A protein surface that mixes greasy and charged side chains sets a binder two tasks: covering the nonpolar groups closely, and leaving the polar ones with partners or access to water. The target here, a STAS domain-containing protein from Betaproteobacteria, offered such a surface, formed mostly by helices. Every structure and binding outcome below came from computation, not measurement.

The target sequence was MINFNKSQWNLSGDLTIEKIPTIIELIKKQKTDKKTIIDFSKVTSIDTSTLSLIFELQREAKKNQSHFTFKNLPKNLNSLAKLYGVEDLISSLH

The first working design, a 65-residue minibinder that met the target with two helices, was SKEERKEIRQAIKNQEKDLKGFRKMLKKAKKSGKPSMKLRIEILEEAIEQSMELIAALRAKLAAA

Predicted complex (target, then binder):
């Protein structure tokens, strides 16, 4: 799930296909500051659909001329990004 | 290598499963007919397009390996 605390958004629990569209909906309704930290520290589960959230955050950053910084990114999400050839997307948002 | 090809094939299978899931969710959202589903439909259509692009890229990588 996602908790919006000003310029720090805290993700928690399952970030899997069943939750991803809802999380993206909430993000699209949220006002964005120029710089926002996305904290993954309480995330317990990911799957390949979790990358759809990362792609959406990149699109939102471009649209709003803003920047997201990822903290505590799960190691298996990094592994997925590498396998899909999109690891630059994650590192460029750092 | 054989290991790299196996990983790519598994990634394709996983992404195809995600694509089916997103398509099922999209069908359900459209069937509801609610105006409140407009944003959800847009999100799911984008996720489907992205998933199809990833599958195509992975298949090209597999063919080159």

The first candidate, Q15E, was predicted to bind worse. Gln15, in the binder's first helix, had made a hydrogen bond to the target's Tyr84. The candidate could not be placed reliably, but glutamate adds a charge and lacks the amide's hydrogen-bond donor, and either might have mattered.

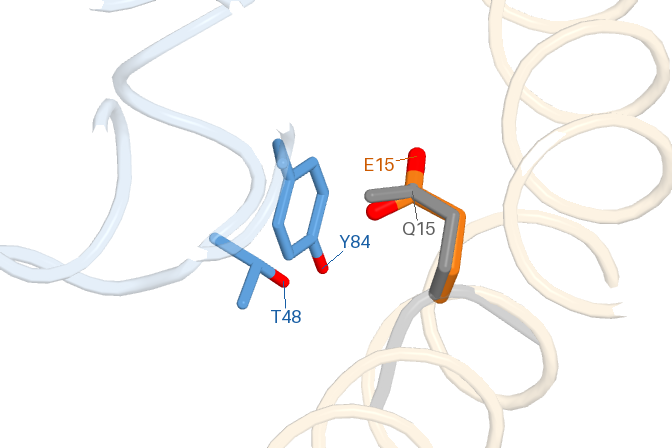
Q15E, overlaid on the earlier pose near the target's Thr48 and Tyr84, with the old side chain gray, the new one orange and target residues blue. The close-ups each come from a single predicted structure, whose polar contacts are dashed; only those that persist from model to model count as bonds in the text.

L39E was expected to leave the binder far less able to bind. Leu39, in the second helix, had rested against the target's Glu25, Lys28 and Lys29. No dependable arrangement emerged, suggesting that the nearby lysines could not make up for lost nonpolar contact and an acid placed near Glu25.

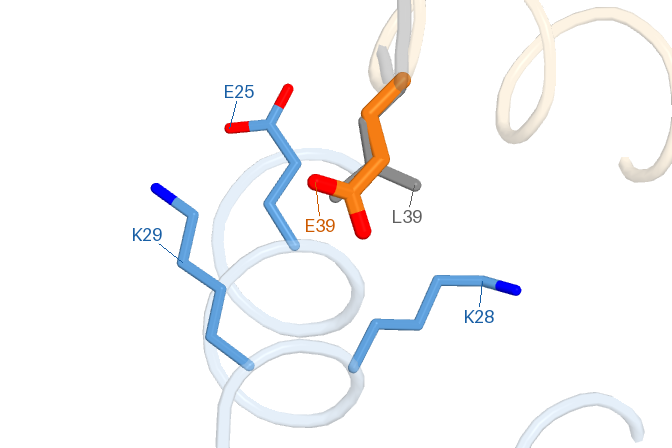
L39E beside the target's Glu25, Lys28 and Lys29.

R40A was dropped, its predicted binding being far weaker. The binder's Arg40 had formed a salt bridge with the target's Glu25 and a hydrogen bond with Thr22. Alanine can supply neither, which plausibly explained the loss, although the candidate's position remained uncertain.

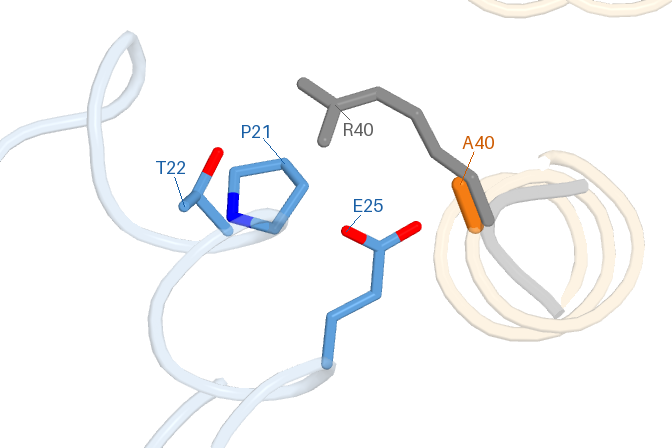
R40A, overlaid on the earlier pose near the target's Pro21, Thr22 and Glu25.

The Q50G candidate engaged the target far less strongly than the working design in the prediction, and found no convincing placement. Gln50, in the second helix, had lain against the target's Phe55. Glycine removes that contact and tends to destabilize helices, so both interface and fold may have suffered.

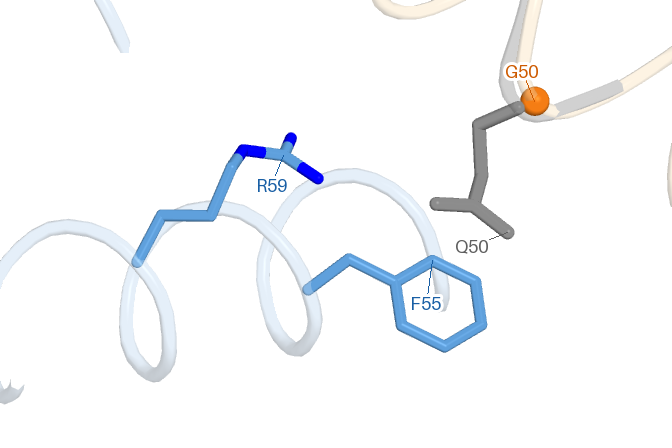
Q50G, overlaid on the earlier pose near the target's Phe55 and Arg59.

With I43V, predicted affinity rose, and the candidate became the working design. The binder's Ile43 had touched the target's Pro21, Ile24, Glu25 and Lys28, and valine kept all but Glu25. Nearby, the binder's Glu46 gained a salt bridge to Lys28, though it lost packing against Arg59 and approached the like-charged Glu56. The smaller side chain perhaps let the helix settle more comfortably.

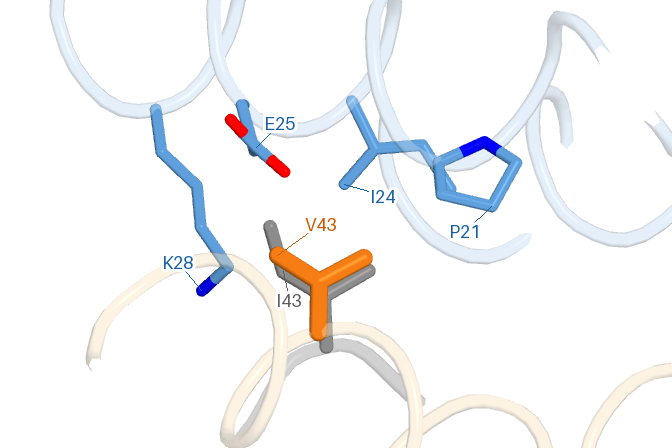
I43V among the target's Pro21, Ile24, Glu25 and Lys28.

The verdict on N14D, D18N and K61R together was likely better binding, and all were carried forward. Binder residue 14 still touched the target's Thr48, and residue 61 still hydrogen-bonded to the Leu83 backbone. Asn18 kept its hydrogen bond to Thr48 but lost Ile17 and the bond to the Ser49 backbone. Neutralizing position 18, which had started near the target's Asp47, may have eased repulsion, but no substitution could be credited alone.

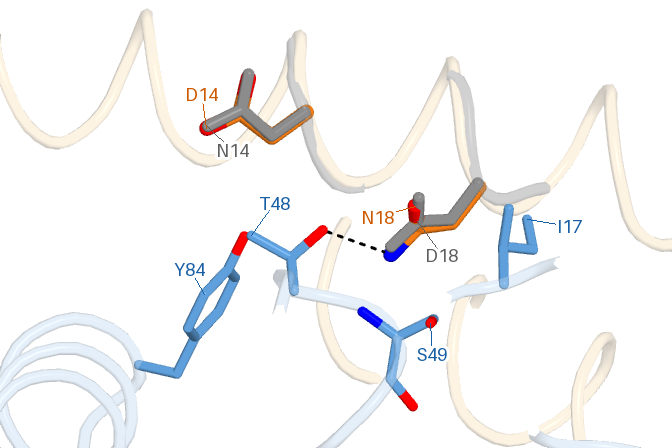
D18N and N14D near the target's Ile17, Thr48, Ser49 and Tyr84.

Q50I was expected to make the binder better able to bind, and was adopted. Where glutamine had met only the target's Phe55, isoleucine also reached Ser52 and Arg59. The binder's Glu49 gained a salt bridge to Arg59, its Gln15 bonded to the Thr48 backbone, and its Glu7 replaced Ala11 against Leu83. Set beside the glycine result, this suggested that the surface around Phe55 rewarded well-fitted nonpolar bulk.

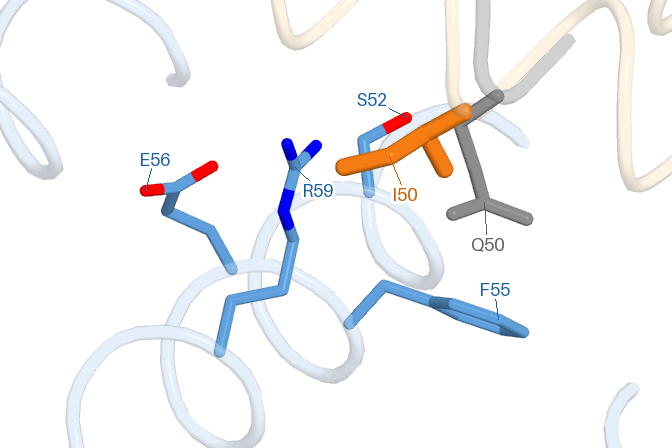
Q50I against the target's Ser52, Phe55, Glu56 and Arg59.

The candidate combining V43Y, I50R and L54I was set aside, with weaker predicted binding. The binder's Tyr43 left the target's Glu25 and Lys28 for Ile20, Ser52 and Glu56. Its Arg50 brought positive charge near Arg59, and its Ile54 kept Tyr84 but lost Phe55. Crowding, repulsion and poorer cover of Phe55 were all possible causes.

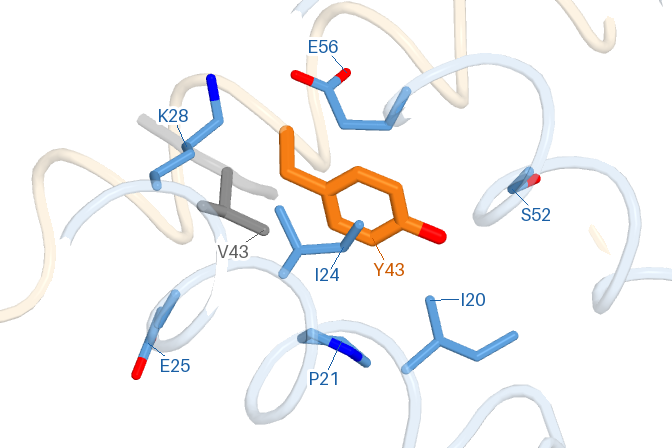
V43Y among the target's Ile20, Pro21, Ile24, Glu25, Lys28, Ser52 and Glu56.

With I8L, K13R and A60V, the modelled binder held the target more strongly, and this became the working design. Its Leu8 settled against the target's Leu83, which isoleucine had only grazed, while positions 13 and 60 made no lasting contact before or after. The added packing may have helped, but hydrogen bonds from the binder's Ala11 and Arg61 to Tyr84 and Lys82 were lost, so the contacts explained the gain only partly.

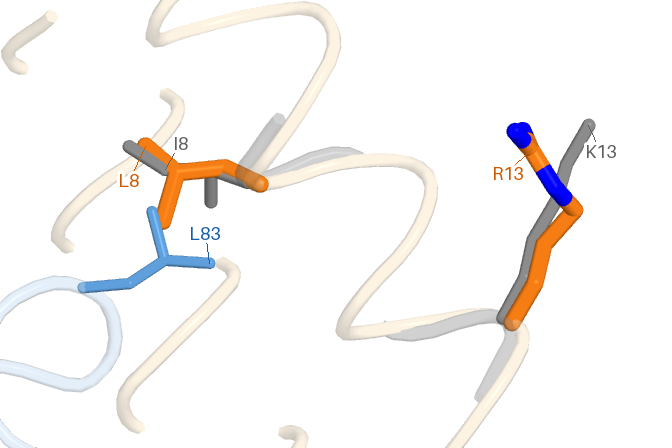
I8L and K13R, shown with the target's Leu83.

Predicted affinity went up with E7Q, A47L and A57I, all of which were retained. The binder's Ala47 had made no stable contact, whereas leucine reached the target's Ile20, Pro21, Ile24 and Ser52. Its Gln7 stayed against Leu83, and Ile57 merely brushed Phe55, Tyr84 and Val86. Covering a largely nonpolar patch with Leu47 seemed the likeliest benefit, though it was not tested alone.

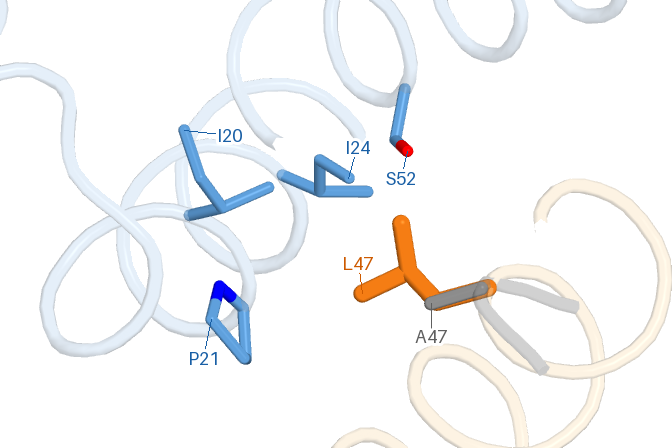
A47L against the target's Ile20, Pro21, Ile24 and Ser52.

For Q7H, F22Y and L47I, the forecast was worse binding. Binder positions 7 and 22 kept their partners, Leu83 for the former and Ile17 and Pro21 for the latter. Ile47, however, lost the target's Ile20 and Ser52, and the binder's Asn18 slipped off Ser49. Isoleucine branches nearer the backbone than leucine and may have fitted this patch less well.

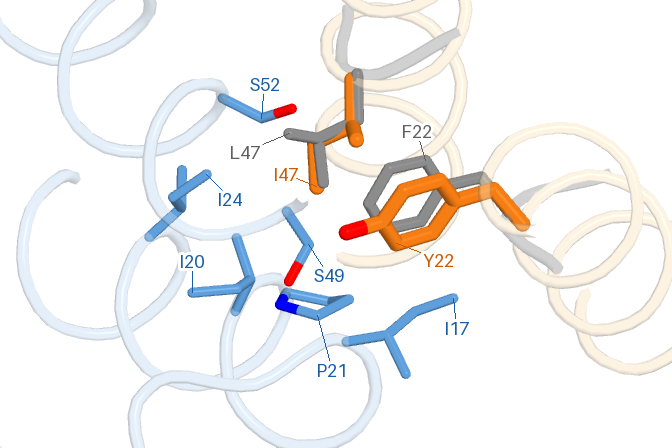
L47I and F22Y near the target's Ile17, Ile20, Pro21, Ile24, Ser49 and Ser52.

F22M, L39M and V43L were predicted to leave the binder far less able to bind. Its Met22 lost the target's Pro21, its Met39 lost Lys28 and Lys29, and its Leu43 traded Glu25 and Lys28 for Glu56. First-helix contacts with Thr48 and Tyr84 also disappeared. Each substitution preserved nonpolar character, so shape was the probable difficulty.

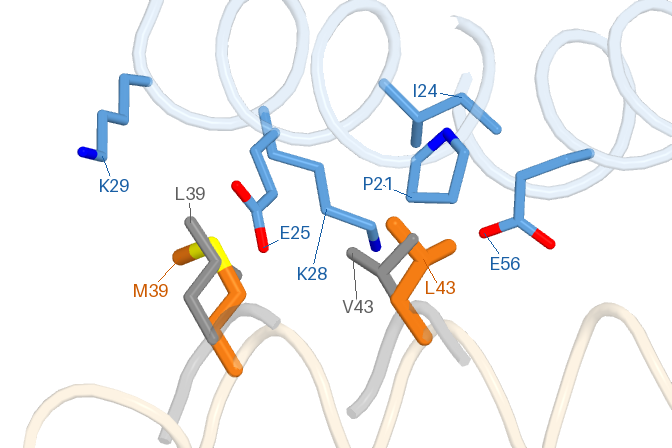
V43L and L39M near the target's Pro21, Ile24, Glu25, Lys28, Lys29 and Glu56.

The N18K, R40Q and E49A candidate was discarded for weaker computed binding. The binder's Lys18 gained a salt bridge to the target's Asp47 but gave up the hydrogen bond to Thr48. Its Gln40 and Ala49 lost the bridges to Glu25 and Arg59, and its Asp14 and Gln15 also lost contacts. The new ion pair apparently did not repay these losses.

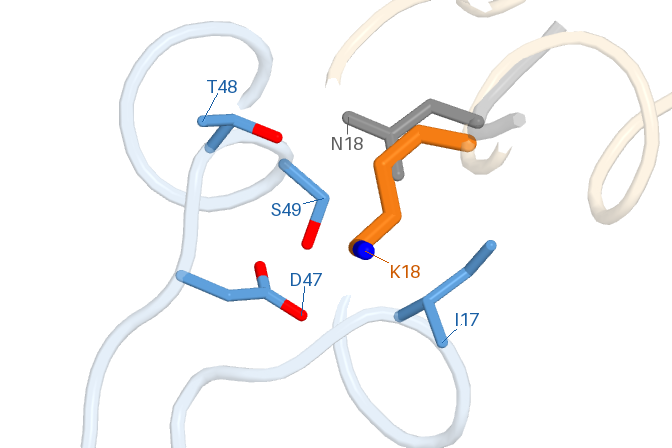
N18K beside the target's Ile17, Asp47, Thr48 and Ser49.

The L58I candidate engaged the target about as strongly as the working design in the model, and was not adopted. Either side chain, near the end of the binder's second helix, lay against the target's Tyr84. New contacts from the binder's Glu53 to Phe55 and Ile57 to Val86 brought no evident advantage.

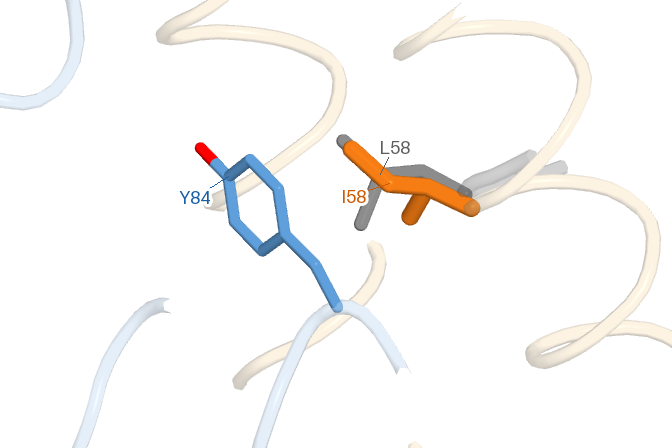
L58I beside the target's Tyr84.

Predicted affinity fell steeply with M25R, E49D and L58N, and no trustworthy complex emerged. The binder's Met25 and Leu58 had covered the target's Ile17 and Tyr84, and its Glu49 had paired with Arg59. Polar groups probably suited those nonpolar contacts poorly, and the shorter aspartate may have fallen short of its partner.

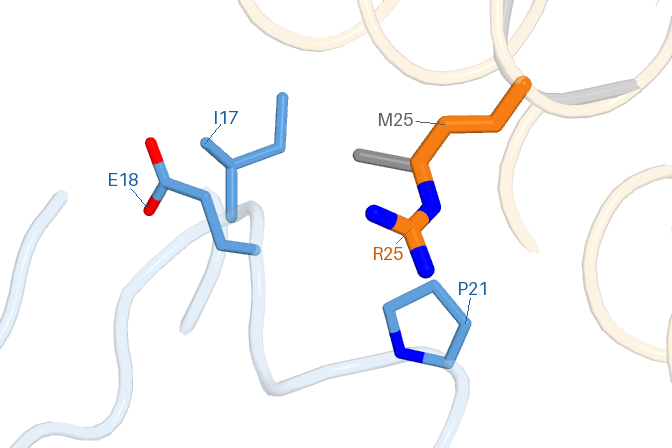
M25R, overlaid on the earlier pose near the target's Ile17, Glu18 and Pro21.

The outlook for V43Y, I50M and R61Y was far worse binding. The binder's Tyr43 lost the target's Pro21, its Met50 lost Arg59, and its Tyr61 kept Tyr84 but lost Gly85 and the hydrogen bond to the Leu83 backbone. The binder's Phe22 and Leu39 also shed contacts. Tyrosine at 43 had again accompanied a decline, consistent with limited room there, though never in isolation.

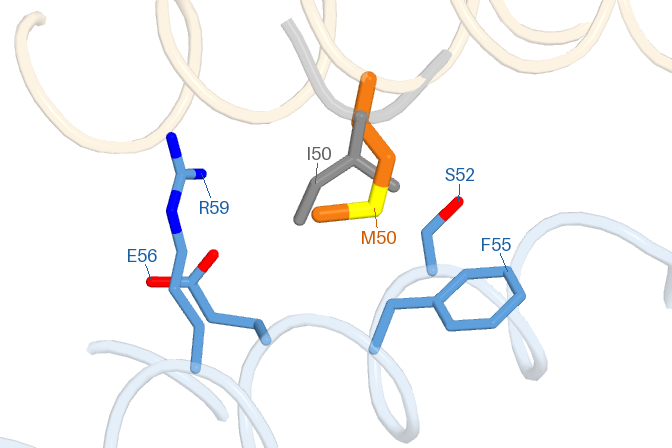
I50M near the target's Ser52, Phe55, Glu56 and Arg59.

A11P, F22L and L58F were expected to leave the binder much less able to bind. Its Pro11 added the target's Leu80 and its Phe58 stayed against Tyr84, but its Leu22 lost Pro21, and Gln15 left Tyr84 while gaining a hydrogen bond to Thr48. Proline lacks a backbone NH and may have distorted the first helix, although the substitutions could not be separated.

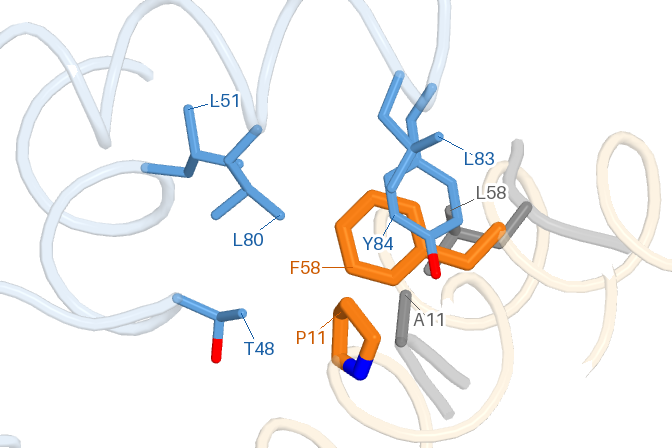
A11P and L58F near the target's Thr48, Leu51, Leu80, Leu83 and Tyr84.

The best design overall carried E7Q, I8L, K13R, N14D, D18N, I43V, A47L, Q50I, A57I, A60V and K61R. It had a confidently modelled interface and was predicted to bind far better than the starting design.

Its sequence was SKEERKQLRQAIRDQEKNLKGFRKMLKKAKKSGKPSMKLRIEVLEELIEISMELIAILRVRLAAA

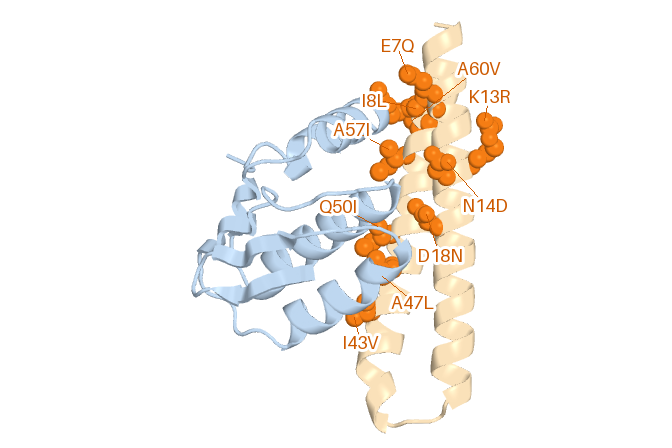
The final complex, with the target pale blue, the binder pale orange and side chains differing from the start as orange spheres.

The predictions favored closely fitted nonpolar side chains along the binder's second helix: leucine at 39 against the target's Glu25, Lys28 and Lys29, compact valine at 43 and leucine at 47 over Pro21 and Ile24, isoleucine at 50 and leucine at 54 on Phe55, and leucine or isoleucine at 58 on Tyr84. In the first helix they favored leucine at 8 against Leu83, with phenylalanine at 22 and methionine at 25 over Ile17. The preferred polar groups were arginine at 40 for Glu25, glutamate at 49 for Arg59, neutral amides at 15 and 18 for Tyr84 and Thr48, and arginine at 61 for the Leu83 backbone.

The clearest things to avoid, each tested alone, were an acid at binder position 15 or 39, alanine at 40 and glycine at 50. More tentatively, since these came in combinations, the predictions disfavored bulk at 43, positive charge at 50, polar groups at 25 and 58, loss of the phenylalanine at 22, and proline within the first helix.